# Side-chain replacements in a minibinder against a CheY-like response regulator

The target was a CheY-like response regulator protein from Hyphomicrobiales: MADKRTVLVVEDEEMLLSAVTMEFEDAGFAVLSAGTAEEAYGLLQGAGRVDLLFTDIRLPGQLDGWDLAERARVLHPALPVIYVTGYSAEQPRQVSESVLVMKPYRMTAIMSAAQQLGVE

The starting binder was a helical design of 92 residues: NKRIKKLIRLIKKYIHRLRKAVKNVERNEDDEEEVKEFWKYYLIQPKEAELFIEKLLDKVKDEELKEELEELQEEVEELFKEIEKRLKKFSQ

A model of the two together, with the target as the first chain:
């Protein structure tokens, strides 16, 4: 049985979530989705394998994408991360083995980031 | 196509919220932080919608859905130009 790669997509804007989901599905991924970091963390605790975390940095609720990636690495030390960000003066808090992509992004940039991280 | 119609509705909802925000921005050109907020909501957001519409136009064969998407594309372009015009006002 072929193992299908699974991405967790974390994005609070419904249109963007749908767009990214479509792109990952077209690339052959199974997609889990969440609108908050808290929801995403719950999925990481309860779901089976997740092979890639794709997260917006700014998220509603108390945790942001920086916080989510750090917590995800406690559960899954090698989990690759793609962060996406808009206009911001924030200091980067990237975990190791991650890529930061600027909004607005083309899906080719997202897929290139995934390939760079060894997720095909 | 049922999925494409749902996505068009999401794009329309997104454009509607963005257009409403642009209308309701009361101008305090007084503050650089407010200009940064415009960048976050106004300039990036139309571009994200534009890219998604372009993706859907490449996939859709139904002529009526294509026309809807092209109409949305024009709306997004007009909104982007409106935001650009307002931002140029702050740089003068």
């Amino acid at each position: 049985m072929a193992d299908k790669r699974t991405v967790l997509v974390v994005e609070d804007e419904e249109m963007l979530l749908s767009a990214v989901t479509m792109e990952f599905e077209d690339a052959g991924f199974a997609v889990l989705s969440a609108g908050t970091a808290e929801e995403a963390y719950g999925l990481l605790q309860g779901a089976g394998r997740v092979d890639l975390l794709f997260t917006d940095i700014r998220l509603p609720g108390q945790l942001d994408g920086w916080d989510l990636a750090e917590r995800a690495r406690v559960l899954h030390p090698a989990l690759p991360v793609i962060y996406v960000t808009g206009y911001s003066a924030e200091q980067p808090r990237q975990v190791s083995e991650s890529v930061l992509v600027m909004k607005p992004y083309r899906m080719t940039a997202i897929m290139s980031a995934a390939q760079q991280l060894g997720v095909e | 196509n049922k999925r494409i119609k749902k996505l068009i509705r999401l794009i329309k909802k997104y454009i509607h919220r963005l257009r409403k925000a642009v209308k309701n921005v009361e101008r305090n050109e007084d503050d650089e932080e407010e200009v940064k907020e415009f960048w976050k909501y106004y300039l990036i957001q139309p571009k994200e919608a534009e890219l998604f519409i372009e993706k859907l136009l490449d996939k859709v064969k139904d002529e009526e859905l294509k026309e809807e998407l092209e109409e949305l594309q024009e709306e997004v372009e007009e909104l982007f130009k409106e935001i650009e015009k307002r931002l140029k006002k702050f740089s003068q």

The site centred on a hydrophobic helical patch of the target, formed by Met15, Leu16, Ala19 and Met22. Target Glu13 and Glu14 lay at one end, Glu23, Glu25 and Asp26 at the other, and a loop running from Lys103 to Arg106 alongside. The binder covered this surface with its first two helices.

All structures and effects on binding here were computed, so they are plausible estimates rather than measurements. Every replacement was on the binder, and each mutant was built from and compared with the best design so far, called the reference.

## 1. Ile11Ala, Leu51Ile and Phe52Tyr

Binder Ile11 rested on target Met15, Leu51 on target Arg106, and Phe52 on target Met15 and Ala19. Once these replacements were made, the binder was predicted to grip more loosely than the reference. All three positions kept their partners and Ile51 added target Pro104, but binder Ala49 lost target Met15. Thinner packing around that methionine may have contributed, as may a hydroxyl on the hydrophobic patch.

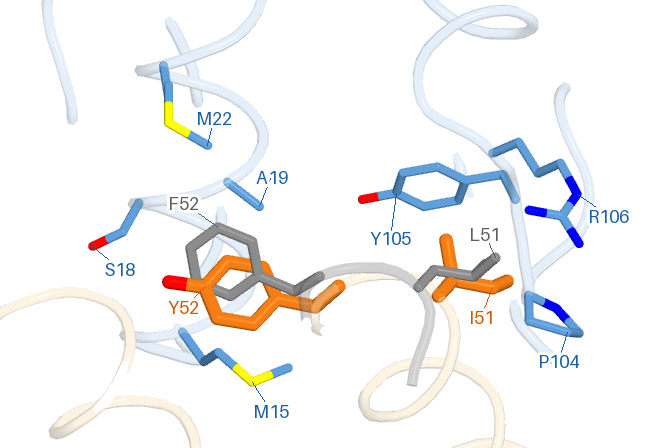
Phe52Tyr and Leu51Ile, with old side chains in gray, new ones in orange, and target residues including Met15, Ala19, Pro104 and Arg106 in blue. In every panel, a dashed line is a polar contact in that particular model; the text goes by what most predictions agree on, which may be fewer bonds.

## 2. Glu48Leu and Ala49Arg

Binder Glu48 lay against target Leu16 and Pro104 and formed a salt bridge with target Lys103, while Ala49 touched target Met15. Once the pair was introduced, the modelled interaction weakened greatly. The binder could not be placed reliably, leaving no new contacts to read. A long, charged arginine probably fitted poorly where a methyl group had met the patch.

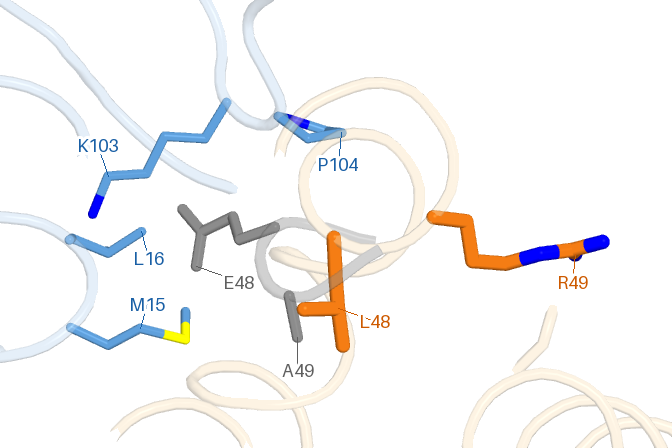
Glu48Leu and Ala49Arg laid onto the reference pose, near target Met15, Leu16, Lys103 and Pro104.

## 3. Ile11Tyr and Phe52Trp

Binder Ile11 and Phe52 both touched target Met15, and Phe52 also covered target Ala19. Relative to the reference, predicted binding deteriorated sharply. Tyr11 stayed on the methionine, but Trp52 left it and lay against target Ala19, Val20 and Glu23. Binder Ala49 and Leu56 lost their packing too, suggesting that the larger rings kept the helices from seating closely.

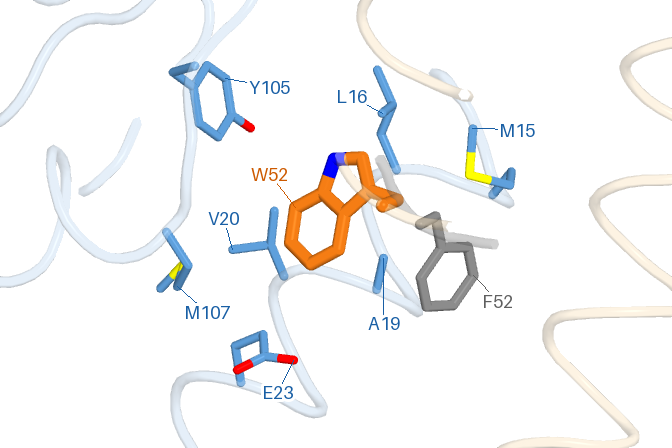
Phe52Trp with target Met15, Ala19, Val20 and Glu23.

## 4. Glu48Ile and Ala49His

Binder Glu48 spanned target Leu16, Lys103 and Pro104, and Ala49 sat on target Met15. This mutant was predicted to underperform the reference by a wide margin. Ile48 touched the same residues without the salt bridge, and His49 reached target Met15 and Leu16. On the first helix, Tyr14 lost target Met15 and Arg17 lost its bridge to target Glu13, so bulk at position 49 may have disturbed that helix's fit.

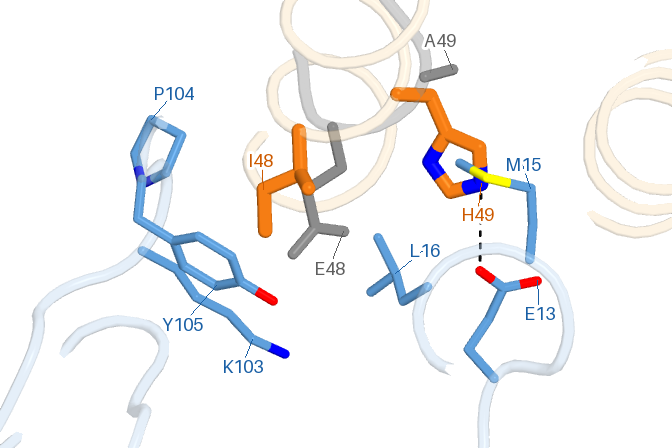
Glu48Ile and Ala49His with target Glu13, Met15, Leu16, Lys103 and Pro104.

## 5. Leu7Glu, Glu48Arg and Leu56Gln

Binder Leu7 grazed target Ser18 and Met22, Glu48 paired with target Lys103, and Leu56 leaned on target Met22. Computed binding went down steeply, and no dependable bound arrangement emerged. Plausibly the arginine was repelled by the target lysine, while two polar groups made poor neighbours for the methionine.

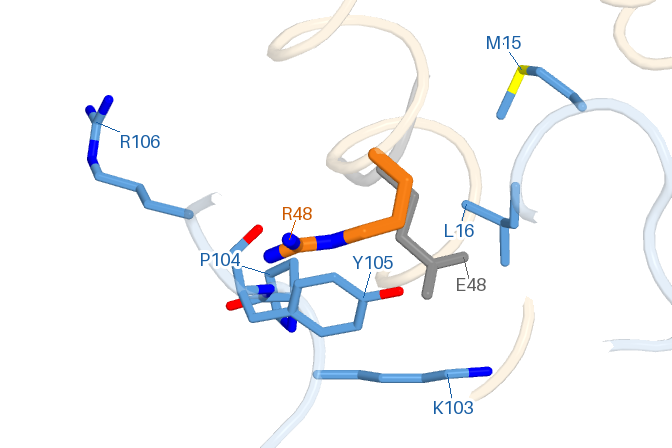
Glu48Arg superimposed on the reference pose, near target Leu16, Lys103 and Pro104.

## 6. Arg3Tyr and Leu51Glu

Binder Arg3 formed a salt bridge with target Glu25, and Leu51 lay along target Arg106. Introducing these replacements was predicted to lower binding. Tyr3 traded the bridge for contact with target Met22, and Glu51 touched target Arg106 without forming an ion pair. Both moved the binder's charge in the negative direction, which may have been unhelpful at a largely acidic site.

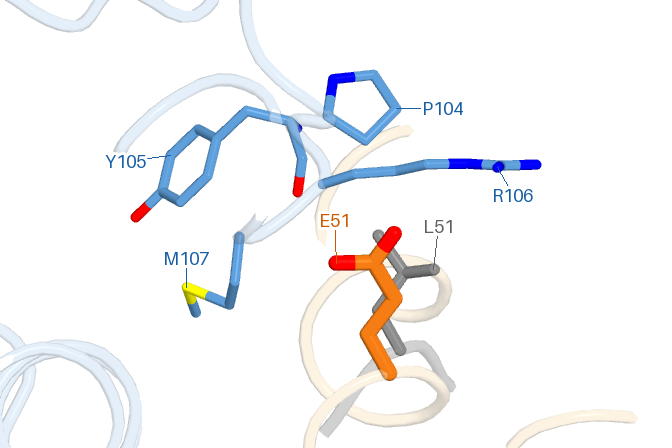
Leu51Glu beside target Pro104, Tyr105, Arg106 and Met107.

## 7. Arg3Phe and Leu56Val

Binder Arg3 paired with target Glu25, and Leu56 touched target Met22. With both replaced, the binder was expected to hold the target more loosely than the reference. Phe3 and binder Phe52 picked up target Met22, but the shorter Val56 made no lasting contact. The aromatic packing apparently did not make up for the lost bridge and leucine contact.

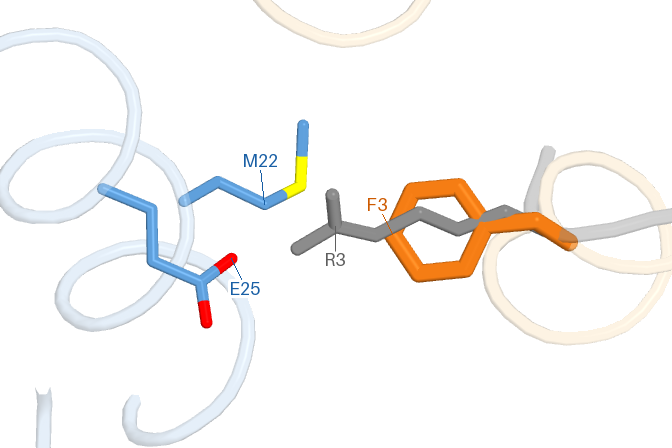
Arg3Phe with target Met22 and Glu25.

## 8. Leu7Asp, Glu48Ile and Phe52Leu

Binder Leu7 brushed target Ser18 and Met22, Glu48 bridged to target Lys103, and Phe52 covered target Met15 and Ala19. Once all three replacements were introduced, the computed interaction weakened. Asp7 hydrogen-bonded to target Ser18, Ile48 met target Met15 and Leu16, and Leu52 added target Met22. Stripping water from the aspartate or losing the loop contacts at position 48 could explain the cost. The starting design remained the reference.

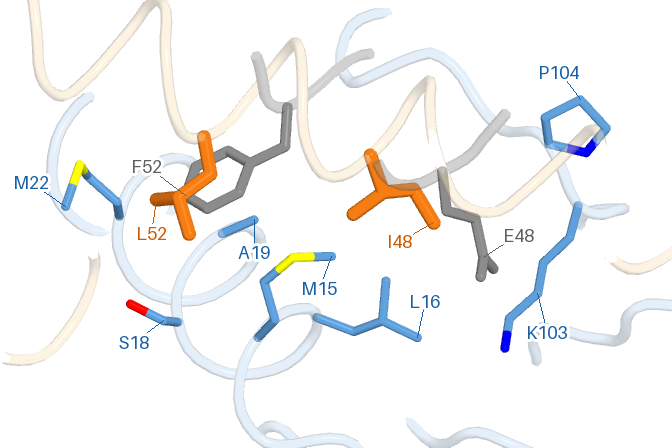
Glu48Ile and Phe52Leu with target Met15, Leu16, Ala19, Met22 and Lys103.

## 9. Tyr14Phe and Lys55Tyr

Binder Tyr14 rested on target Glu13 and Met15, while Lys55 touched target Met22 and bridged to target Glu23 and Asp26. Relative to the reference, predicted binding improved, and both replacements were carried forward. Phe14 kept the same partners. Tyr55 lay against target Met22, Glu23 and Met107 and hydrogen-bonded to that glutamate. Its ring may have helped by extending the packing while keeping a polar link, though neither replacement was tested alone.

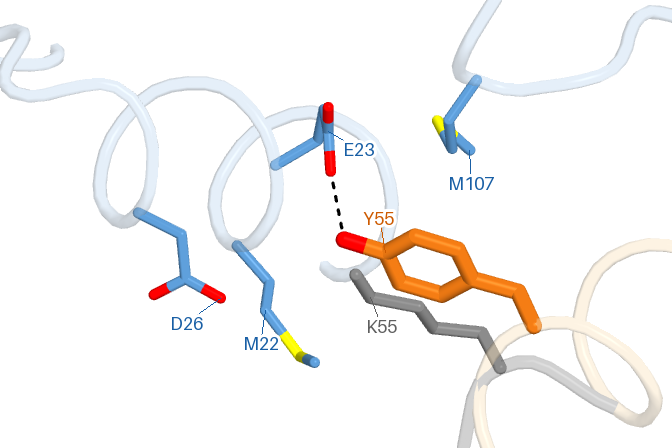
Lys55Tyr with target Met22, Glu23, Asp26 and Met107.

## 10. Phe52Ile and Glu70Tyr

Binder Phe52 sat on target Met15 and Ala19, whereas Glu70, on the third helix, had no stable target contact. The mutant outperformed the reference in the prediction and took its place. Ile52 added target Leu16, binder Leu7 settled onto target Met15 and Ala19, and Tyr70 stayed off the interface. A compact, branched side chain at position 52 probably allowed a closer fit, although Tyr70 may have contributed indirectly.

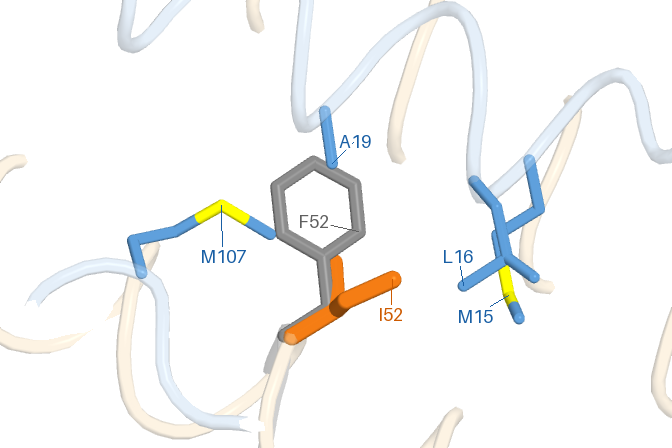
Phe52Ile with target Met15, Leu16, Ala19 and Met107.

## 11. Tyr41Asn and Lys88Glu

Neither binder Tyr41 nor Lys88 consistently touched the target. Predicted binding stayed about where it was, and the reference was kept. Asn41 and Glu88 found no partners either, which likely explains the lack of effect.

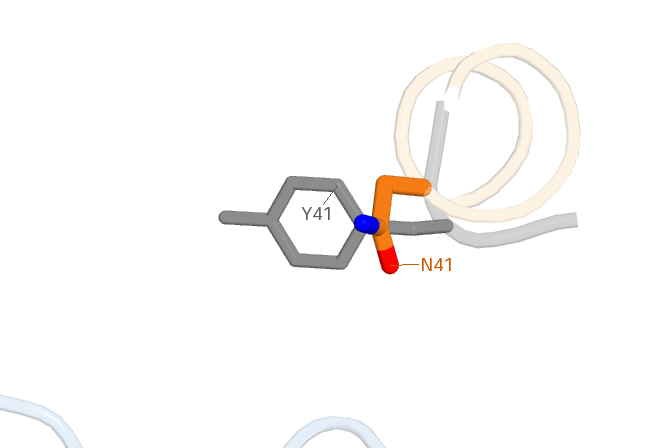
Tyr41Asn, with no target residue near enough to be drawn.

## 12. Lys47Glu and Glu48Ser

Binder Lys47 touched target Pro104, and Glu48 contacted target Leu16 and Pro104 while bridging to target Lys103. Introducing the pair left modelled binding essentially intact, and it was not adopted. Glu47 still met the proline, whereas Ser48 only skimmed the target. The salt bridge therefore looked dispensable here, hinting that the earlier losses involving position 48 owed more to the incoming side chains or the accompanying replacements.

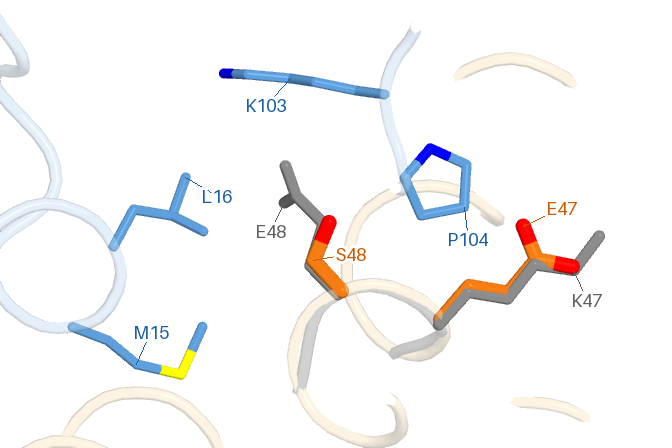
Glu48Ser and Lys47Glu with target Met15, Leu16, Lys103 and Pro104.

## 13. Arg3His and Leu10Asp

Binder Arg3 now touched target Met22 and bridged to target Glu25 and Asp26, while Leu10 lay on target Glu14 and Met15. Once these replacements were made, the binder was predicted to grip about as tightly as the reference, which stayed in place. His3 kept target Met22 and hydrogen-bonded to target Glu25. Asp10 sat close to the like charge of target Glu14 but hydrogen-bonded to target Ser18, as did binder Lys6. The gains and penalties may have cancelled.

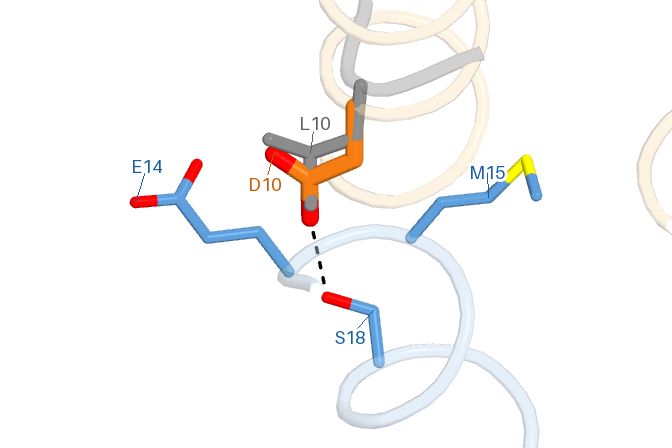
Leu10Asp with target Glu14, Met15 and Ser18.

## 14. Lys36His, Tyr41Asn and Pro46Ala

Binder Lys36, Tyr41 and Pro46 all lay in the second helix without persistent target contacts. Once the replacements were introduced, the predicted interaction strengthened, and this mutant became the reference. None of the new residues engaged the target, so contacts did not explain the gain. Proline lacks the backbone NH needed for a helical hydrogen bond, so alanine may have steadied the helix, but Pro46Ala was not tested alone.

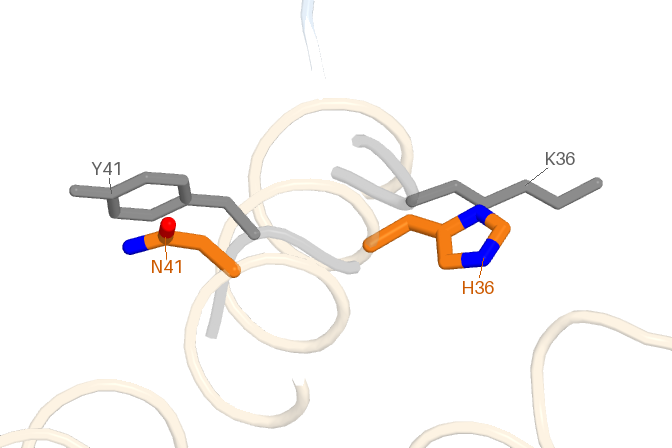
Tyr41Asn and Lys36His, with no target residue close enough to show.

## 15. Leu51Phe and Lys59Arg

Binder Leu51 lay across target Pro104, Tyr105 and Arg106, while Lys59 touched target Met22 and bridged to target Asp26. Relative to the reference, computed binding was about unchanged, and neither replacement was kept. Phe51 covered the same loop residues, and Arg59 paired with target Glu23 instead. Both looked like roughly even exchanges.

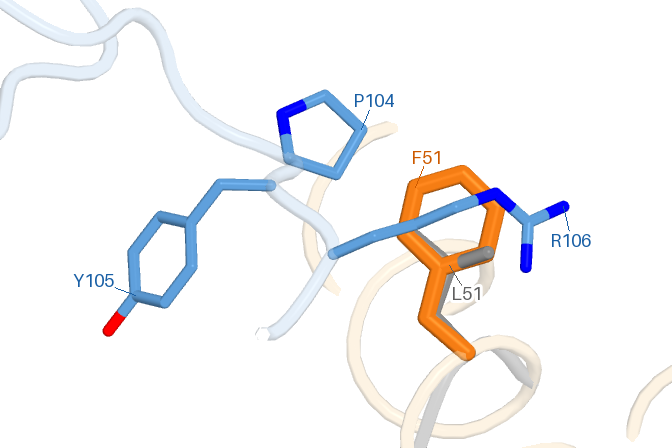
Leu51Phe beside target Pro104, Tyr105 and Arg106.

## 16. Val35Ala, Glu37Phe and Glu48Ser

Binder Val35 and Glu37 had no regular target partners, and Glu48 now touched only target Leu16 and Pro104. The mutant was predicted to perform like the reference and was not carried forward. Phe37 reached target Tyr87 and binder Ile44 gained target Gly86, while Ser48 again made only glancing contact. The extra peripheral packing seemed to add little, or merely offset a small loss.

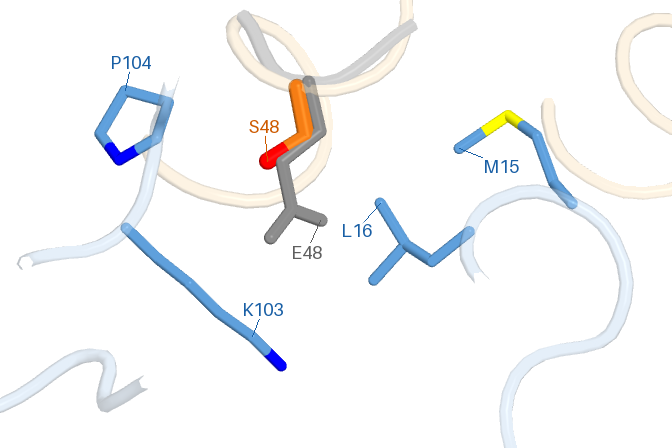
Glu48Ser with target Met15, Leu16, Lys103 and Pro104.

## 17. Asn41Glu, Tyr55Arg and Val60Thr

Binder Tyr55 hydrogen-bonded to target Glu23 and touched target Met107, while Asn41 and Val60 had no lasting contacts. Predicted binding stayed roughly level, so the reference stood. Arg55 and binder Lys59 both bridged to target Glu23, and Glu41 paired with target Arg58. These ion pairs may have compensated for the packing lost at target Met107 and between binder Ile52 and target Leu16.

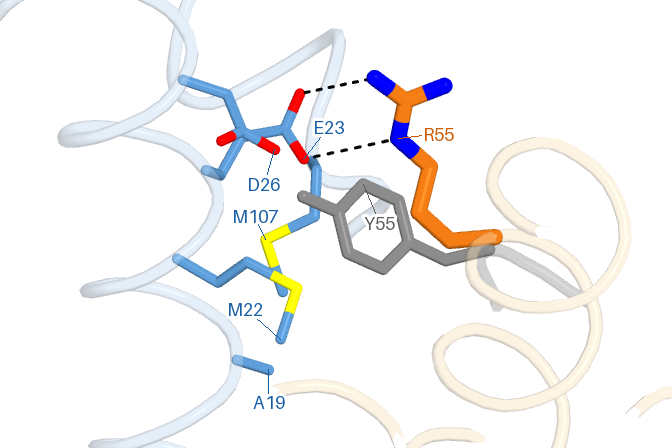
Tyr55Arg with target Met22, Glu23, Asp26 and Met107.

## The final design and what the target favored

The best design overall was mutant 14: NKRIKKLIRLIKKFIHRLRKAVKNVERNEDDEEEVHEFWKNYLIQAKEAELIIEYLLDKVKDEELKEELYELQEEVEELFKEIEKRLKKFSQ

It carried Tyr14Phe, Lys36His, Tyr41Asn, Pro46Ala, Phe52Ile, Lys55Tyr and Glu70Tyr, and was predicted to bind far better than the starting design.

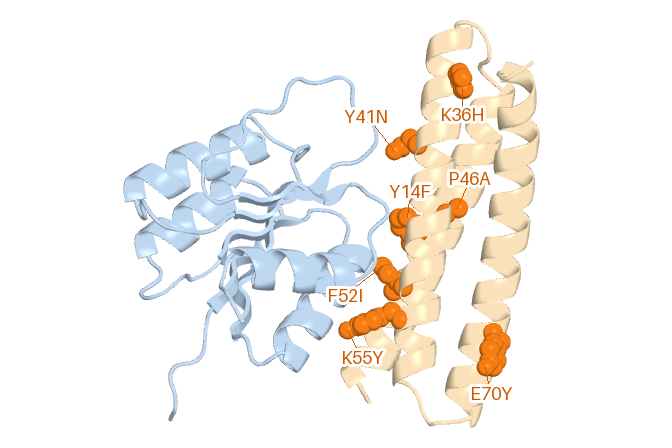
The final complex, with the target in pale blue, the binder in pale orange, and side chains that differ from the start as orange spheres.

The predictions favored close hydrophobic packing around target Met15, supplied by binder Leu7, Leu10, Ile11, Phe14, Ala49 and Ile52. The best design kept alanine at position 49 and had isoleucine at 11 and 52. Against the target loop, binder position 51 accepted leucine or phenylalanine, and position 48 accepted glutamate or serine.

At the acidic ends of the site, the predictions favored positive or hydrogen-bonding partners. Binder Lys13 and Arg17 faced target Glu14 and Glu13, while binder Arg3 and Lys59 served target Glu25 and Asp26. Binder Tyr55 linked target Glu23 and Met107, although a mutant carrying arginine there did about as well.

The features to avoid, judging by the largest predicted losses, were bulk at binder position 49, larger rings at 11 and 52 together, and arginine at 48 combined with polar residues at 7 and 56. Mutants with phenylalanine or tyrosine at position 3 also fell behind. Since every mutant combined replacements, these preferences are better supported as combinations than as rules for single residues.